# Mutating a minibinder against glycerol-3-phosphate dehydrogenase

The target is a pancrustacean glycerol-3-phosphate dehydrogenase, possibly just one domain of it.

Target sequence: MYIRWVQDFGWEMEVAQHLSKSYGDRALAVAKMATMTGKRWPIIGKKIHPEFPYIDAEIRYGVREYACTAIDMIARRLRLAFLNVQAAAEALPVVVDIMAEELNWNEAERKRQIKMANEFLANEMGQMVNRASRDKIPINLSKEEIQTYIKRFQIIDKDRKGFVSINDIRRSLKNYGEEVTGEQLHEILREIDTNMNGQVELDEYLQMMSAIKSGHVAYSRFARMAEMEEEHHERETLKKKITVERSGGGL

Starting 92-residue binder: GEEERRERLRRLVILFQIFIIFMGNDEEDEEFMRAAMRALRRGDFRRMARVTIYRVERMSEENRRALVNFVLRLYGFRSADEFIEFLRRFEQ

Computed backbone of the complex, before any changes:
């Protein structure tokens, strides 16, 4: 039960939740490898990146489970490379430092591991940009702009589901002290994205960004559907007013 | 009514925050996100309007047009200036 970890041992709630969900029965074994943060709160569990719940213990555990390369760690064990390529690159020095200590890598091997992992991450980003550019997306975005928006999409879609959901937006707002209910966000997203159940896929996100940039709201599928949903909302509001008047306020 | 107008303001501020999440944050956007969230938490509609006007007035014309096309047109605003005019009603 990860709640006791937070209360009794000074874990951050999101890290404790992450360990419980990711490791199940092995979560305690992973937690025992964590180090002190040196802070008043959280007391234990040094994160490898400030925006994600992965901690140093997970790197040590992965090595004990026979991870031999930094690429294997960030791509296969933690999946951070697939969640957010930029975050994986930013965490890479910390990951390599821990692996070097566990595997006795000299400085030459550390540099080689960093170089190979960075080349892997660059290749993954390049393939995503090339696919987006070639999949007949009717966009007027440069390859550099597509790369920027892919990075943005990945920050929002932390679980790398391939779509942005209401929960992803709530999580992004939580960083600023969110006080917005899921019901309010659900209504707002439905008005913007009428053909998805509050889910925005990467190609749809790129089409939206392209349409917004060009100012051609009537051209985009999302803009047309948003206009149709606004008309529907107005009709439903009118219907509710008519119903209340007919019922004599008994509702 | 005033309650409906206040709820509309709250929805529009949240929509603006979503726009910023989708389009990317710079330093001024980060300041807006935090100030707007504090105002939302307190139910401070005057401050919601003030921080929003401050941010919109400093946006480029390209970014203002993007904001209109993203959500404001769906709520009946044809320009950023119309949105600012609506917001100014809450400064009193």
């Amino acid at each position: 039960m990860y709640i006791r970890w937070v209360q009794d041992f000074g874990w951050e709630m999101e890290v404790a939740q992450h360990l419980s969900k990711s490791y199940g029965d092995r979560a305690l074994a992973v937690a025992k490898m964590a180090t002190m943060t040196g802070k008043r709160w959280p007391i234990i569990g040094k994160k490898i990146h400030p925006e994600f719940p992965y901690i140093d213990a997970e790197i040590r555990y992965g090595v004990r489970e026979y991870a031999c390369t930094a690429i294997d760690m960030i791509a296969r064990r933690l999946r951070l490379a697939f969640l957010n390529v930029q975050a994986a690159a930013e965490a890479l020095p910390v990951v390599v430092d821990i692996m070097a200590e566990e595997l006795n890598w000299n400085e030459a091997e550390r540099k080689r591991q960093i170089k190979m992992a960075n080349e892997f991450l660059a290749n993954e980003m390049g393939q995503m940009v090339n696919r987006a550019s070639r999949d007949k997306i009717p966009i007027n975005l440069s390859k550099e702009e597509i790369q920027t928006y892919i990075k943005r999409f990945q920050i929002i879609d932390k679980d790398r589901k391939g779509f942005v959901s209401i929960n992803d937006i709530r999580r992004s707002l939580k960083n600023y002290g969110e006080e917005v209910t899921g019901e309010q966000l659900h209504e707002i997203l439905r008005e913007i994205d009428t053909n998805m159940n509050g889910q925005v896929e990467l190609d749809e996100y790129l089409q939206m960004m392209s349409a917004i940039k060009s100012g051609h709201v009537a051209y985009s599928r999302f803009a047309r559907m948003a206009e149709m949903e606004e008309e529907h909302h107005e009709r439903e509001t009118l219907k509710k007013k008519i119903t209340v008047e007919r019922s004599g306020g008994g509702l | 009514g005033e309650e409906e107008r206040r709820e509309r303001l709250r929805r529009l501020v949240i929509l603006f925050q979503i726009f910023i999440i989708f389009m990317g944050n710079d330093e001024e956007d980060e300041e807006f996100m935090r100030a707007a969230m504090r105002a939302l938490r307190r139910g401070d509609f005057r401050r919601m309007a003030r921080v929003t006007i401050y941010r919109v007035e400093r946006m480029s014309e390209e970014n203002r047009r993007a904001l209109v096309n993203f959500v404001l047109r769906l709520y009946g605003f044809r320009s950023a200036d119309e949105f600012i005019e609506f917001l100014r009603r809450f400064e009193q």

All structures and binding changes here are computed predictions, not observations.

The binder's helix 1 lays I14, L15, I18, I21 and F22 against a largely hydrophobic surface that includes target I156, I169, I188, I192 and Y205. Helix 2 covers target Y176, and helix 4 reaches target I212. Each candidate mutates the running best, initially this design. Residues are the binder's unless marked as the target's.

## Candidate 1

The model says R10H+M33F+Y75G weakens the interface. No reliable pose emerges. Glycine cannot make loop residue Y75's hydrogen bond to target E191, and phenylalanine may fit target Y176 less easily than flexible M33.

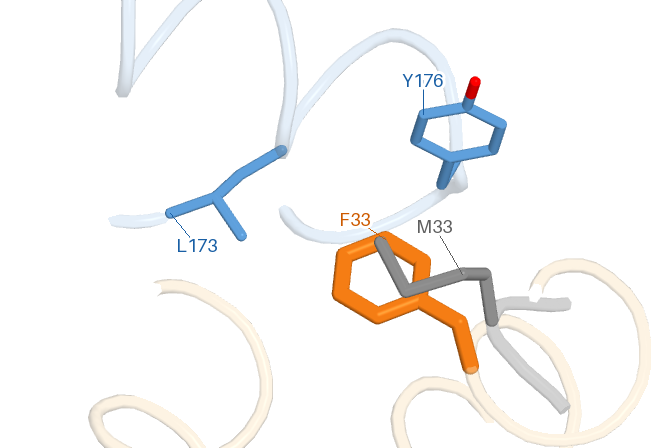
M33F beside target L173 and Y176, with the old side chain gray, the new one orange and target residues blue. Only one of the repeated predictions is pictured each time, with dashes for its possible hydrogen bonds; the text counts only contacts that most of the models share.

## Candidate 2

Should the binder carry M37F+F70L+L74A+Y75M, its predicted affinity falls. The pose moves. F37 loses target L173, and L70 exchanges target I192 and I212 for A218. A74 and M75 both reach target I192, but the hydrogen bond to target E191 is gone, so new packing may not repay the losses.

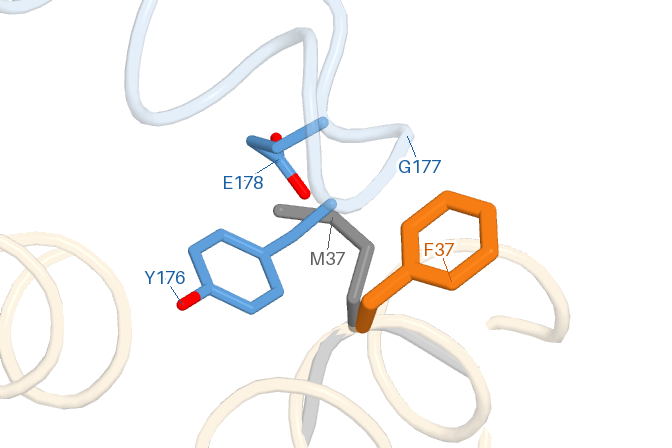
M37F near target Y176, G177 and E178, with the old binder superposed on the new pose.

## Candidate 3

Status of F22M+D26P+D29N+A66D: predicted affinity improves, giving a new running best. On helix 4, D66 forms a salt bridge with target K213 that alanine could not. Loop residue P26 meets target R152, which also pairs with E27. M22 keeps its backbone hydrogen bond to target Y205 but loses target I156 and I169; N29 makes no lasting contact. The added charge pairs plausibly help.

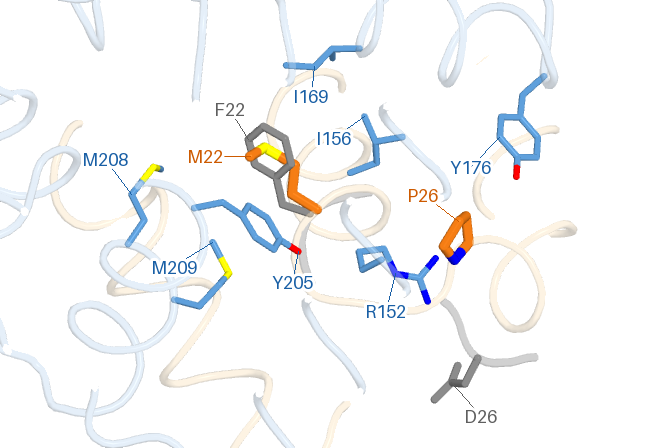
F22M and D26P among target R152, I156, I169, Y176 and Y205.

## Candidate 4

The model says R34Y+V71S+L74A greatly weakens the interface. The complex cannot be placed confidently. R34, on helix 2, had hydrogen-bonded to the backbone of target N175, and L74 had rested on target I192 and F222. Either change could matter; V71 was marginal.

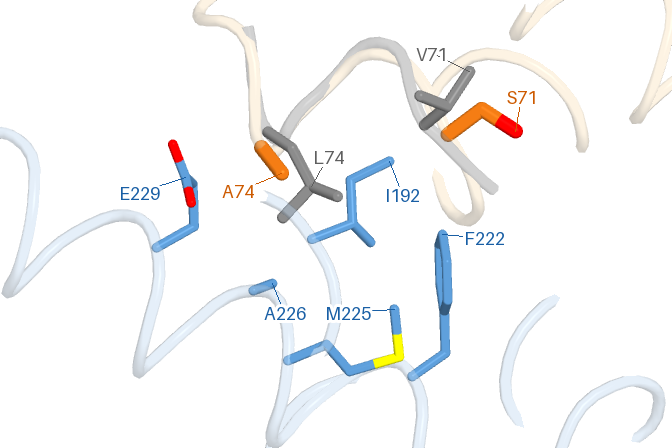
L74A and V71S near target I192 and F222, superposed on the earlier pose.

## Candidate 5

With M22F+N25G+P26D+D66A, predicted affinity falls. F22 regains target I156 and I169, yet D66 and E62 both lose their salt bridges to target K213. E27's pairing with target R152 and R34's backbone bond also disappear. These polar losses seem to outweigh the restored packing.

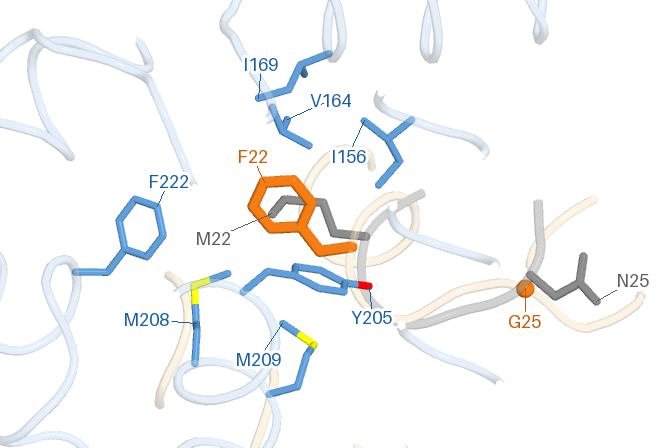
M22F and N25G with target I156, I169, Y205 and M208.

## Candidate 6

Status of E4A+R11A+E62Q: predicted affinity drops sharply. No dependable pose remains. E4 had no lasting contact, but the other mutations remove the charges that paired R11 with target E191 and E62 with target K213. Easing E62's repulsion from target E145 apparently does not compensate.

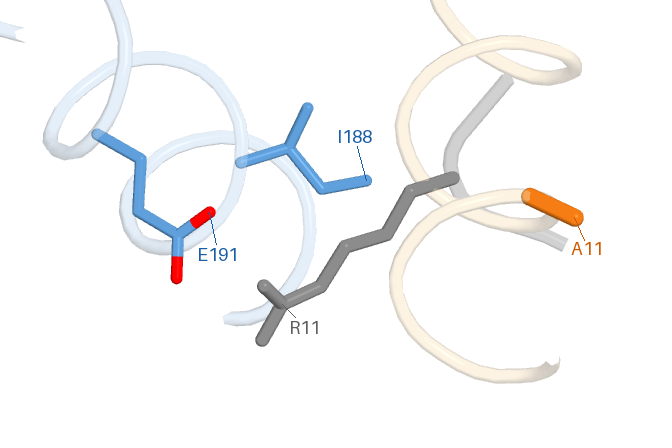
R11A by target I188 and E191, superposed on the earlier pose.

## Candidate 7

The model says I21W+N25W+D66L+R73K weakens the interface. On helix 1, W21 gains target V164 and D168 but loses L173, while W25 meets target R152. The binder shifts, L66 cannot pair with target K213, and K73 leaves target V217. The bulky rings may displace the helix.

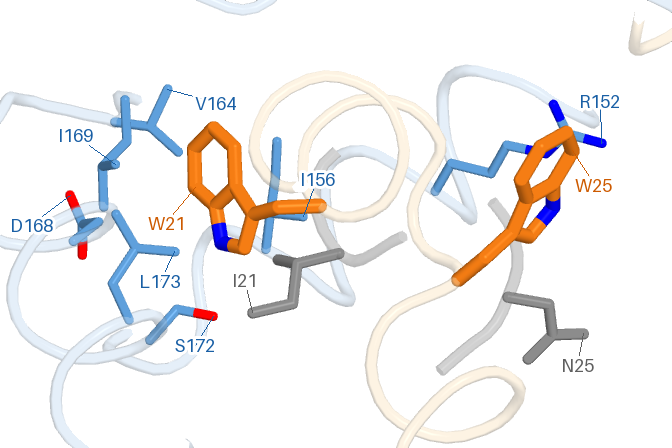
I21W and N25W among target R152, I156, V164, D168 and L173.

## Candidate 8

Should the binder carry N25E+R34W+D66V, its predicted affinity falls steeply. Its placement is uncertain. Valine cannot pair with target K213, and rigid tryptophan is probably a poor substitute for arginine in reaching the backbone of target N175.

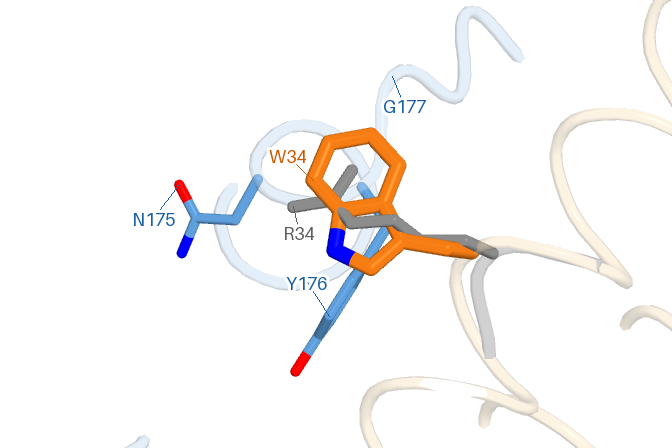
R34W beside target N175, Y176 and G177.

## Candidate 9

Status of R34Y+R73K: predicted affinity is greatly diminished. In a shifted pose, Y34 still lies against target Y176 but lacks the bond to target N175. K73 trades packing on target V217 for a hydrogen bond to the backbone of target G215. Aromatic contact at 34 appears insufficient.

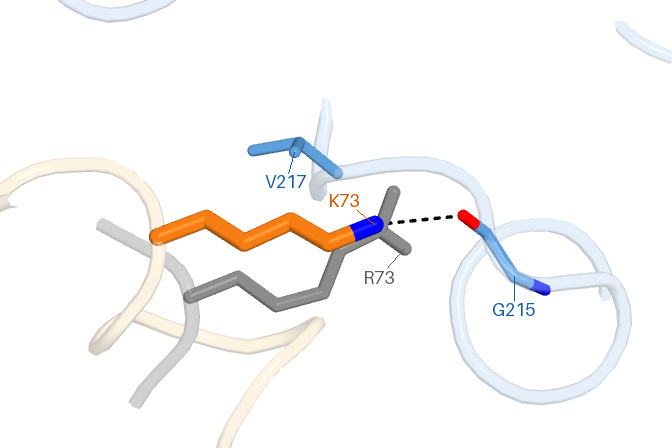
R73K near target G215 and V217.

## Candidate 10

The model says N25D+E30V+N69H severely weakens the interface. No pose is convincing. N25 and E30 only grazed the target, whereas N69 on helix 4 hydrogen-bonded to the backbone of target I212. A histidine ring may not reproduce that amide's geometry.

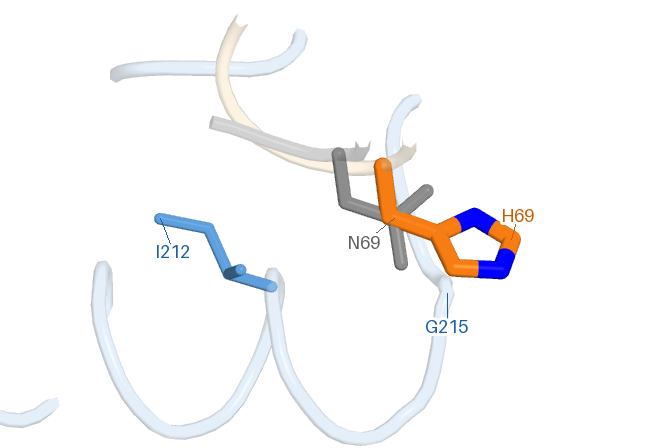
N69H by target I212 and G215, superposed on the earlier pose.

## Candidate 11

With N25D+V71S+R73K, predicted affinity rises, and this becomes the running best. All three new side chains only brush the target. Elsewhere, M22 gains target M196 and P26 gains target Y176, while E27 loses its salt bridge. The mutated residues' contacts do not explain the gain, but it shifts suspicion in candidates 4 and 9 toward R34Y.

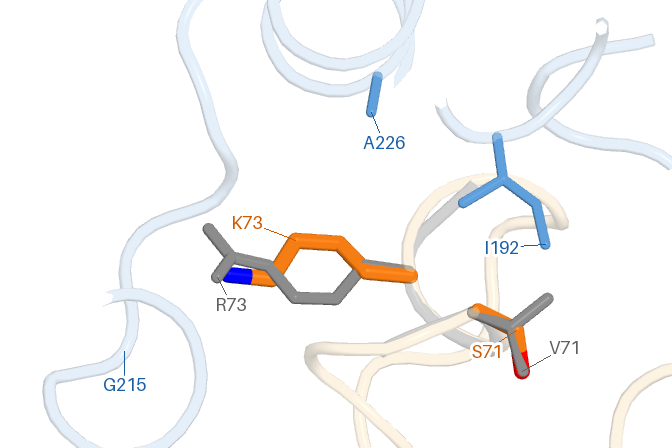
R73K and V71S near target G215, I192 and A226, with the old binder superposed on the new pose.

## Candidate 12

Status of T52S+L74A: predicted affinity improves, and both mutations carry forward. Position 52, on helix 3, has no lasting target contact. A74 keeps target I192, gives up F222 and gains a backbone hydrogen bond to target S220. The smaller side chain may let the loop approach, though L74A is never tested alone and also appeared in weaker candidates.

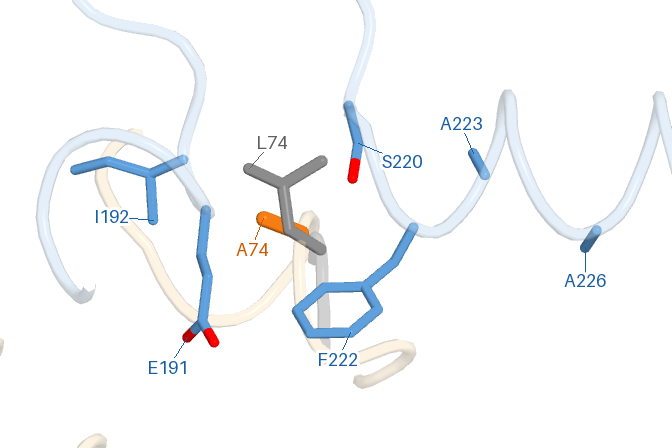
L74A among target I192, S220 and F222.

## Candidate 13

The model says L15I+E27W+Y75H greatly weakens the interface. There is no trustworthy pose. Isoleucine's early branching may spoil L15's fit against target I188 and I192, and histidine may fall short of target E191. Peripheral E27 also gains considerable bulk.

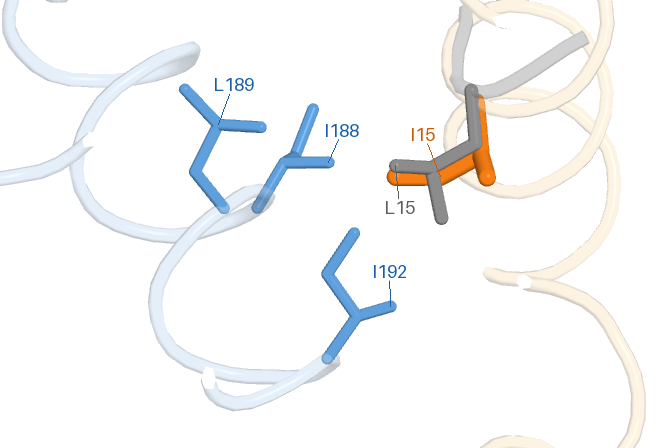
L15I by target I188, L189 and I192, superposed on the earlier pose.

## Candidate 14

Should the binder carry P26Y+E30W+N69V, its predicted affinity falls sharply. The pose is unresolved. Large rings may crowd target Y176, where P26 sat, and valine's side chain cannot hydrogen-bond to the backbone of target I212.

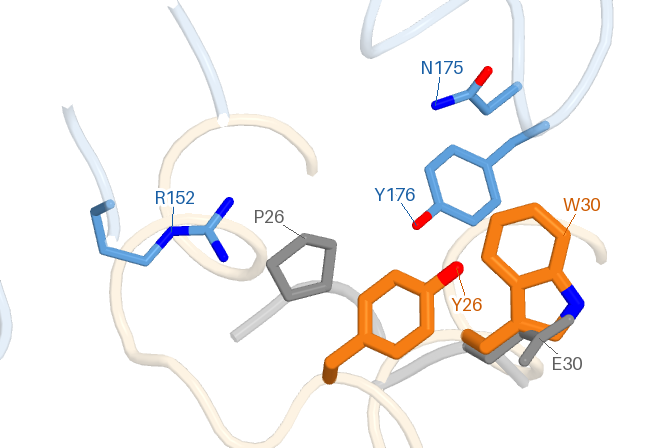
P26Y and E30W near target R152, N175 and Y176, superposed on the earlier pose.

## Candidate 15

Status of R34Y+F86W: predicted affinity is much reduced. No confident arrangement is found. F86, on helix 5, had no lasting target contact, so losing R34's bond to target N175 is the likelier cause, although an effect on the binder's fold remains possible.

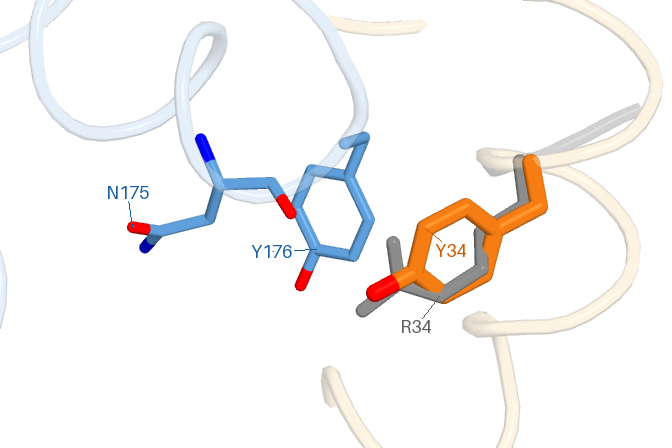
R34Y beside target N175 and Y176, superposed on the earlier pose.

## Candidate 16

The model says Q17M+F83Y leaves the interface about as strong, and the running best stands. M17 leans on target L173 as glutamine did, suggesting that either chain supplies enough nonpolar surface. Y83 makes no lasting contact, and M37 adds target V180.

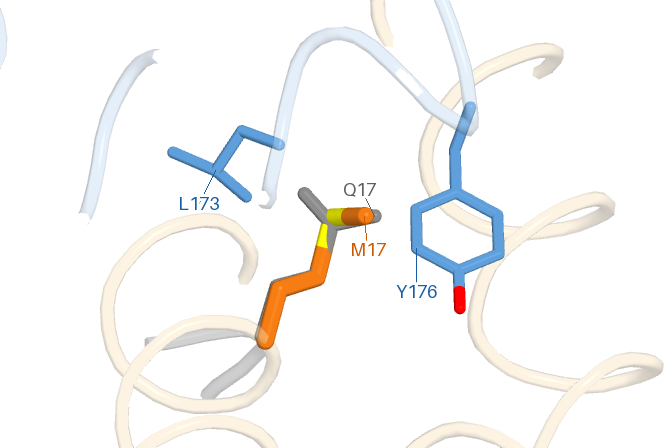
Q17M beside target L173 and Y176.

## Candidate 17

With R34L+N69Y, predicted affinity falls steeply. No reliable pose survives. Both mutations replace side chains that bonded to the target's backbone, at N175 and I212. Leucine has no side-chain donor, and tyrosine's probably reaches too far.

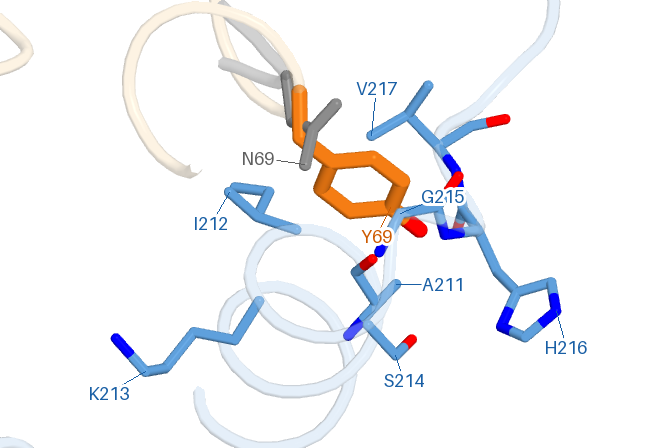
N69Y near target A211 through V217, superposed on the earlier pose.

## What the predictions favor

The best design is candidate 12, which carries F22M+N25D+D26P+D29N+T52S+A66D+V71S+R73K+L74A. It is predicted to bind far better than the start, with a confidently modelled interface.

Final sequence: GEEERRERLRRLVILFQIFIIMMGDPEENEEFMRAAMRALRRGDFRRMARVSIYRVERMSEENRRDLVNFSLKAYGFRSADEFIEFLRRFEQ

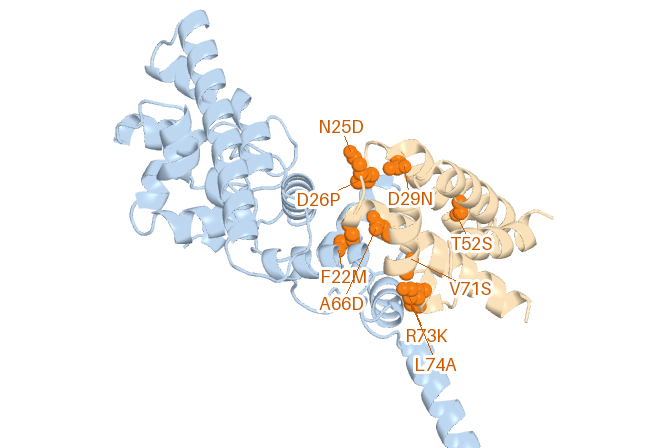
The final complex, with the target pale blue, the binder pale orange and the changed side chains as orange spheres.

The predictions favor a hydrophobic center: I14, L15, I18, I21, M22 and M23 along helix 1, M33 and M37 over target Y176, and F70 against target I192 and I212. Position 17 accepts glutamine or methionine, and alanine at 74 suits the approach to target S220.

Around that center, they favor specific polar partners: R11 for target E187 and E191, Y75 for target E191, and acidic E62 and D66 for target K213. R34 and N69 supply hydrogen bonds to the backbone of target N175 and I212.

Every candidate replacing one of these polar residues fares worse in the model, most consistently and severely at 34 and 69. Because mutations come in groups, individual roles remain inferences. The predictions argue against trading these bonds for hydrophobic bulk, or adding large aromatics around positions 21 to 37.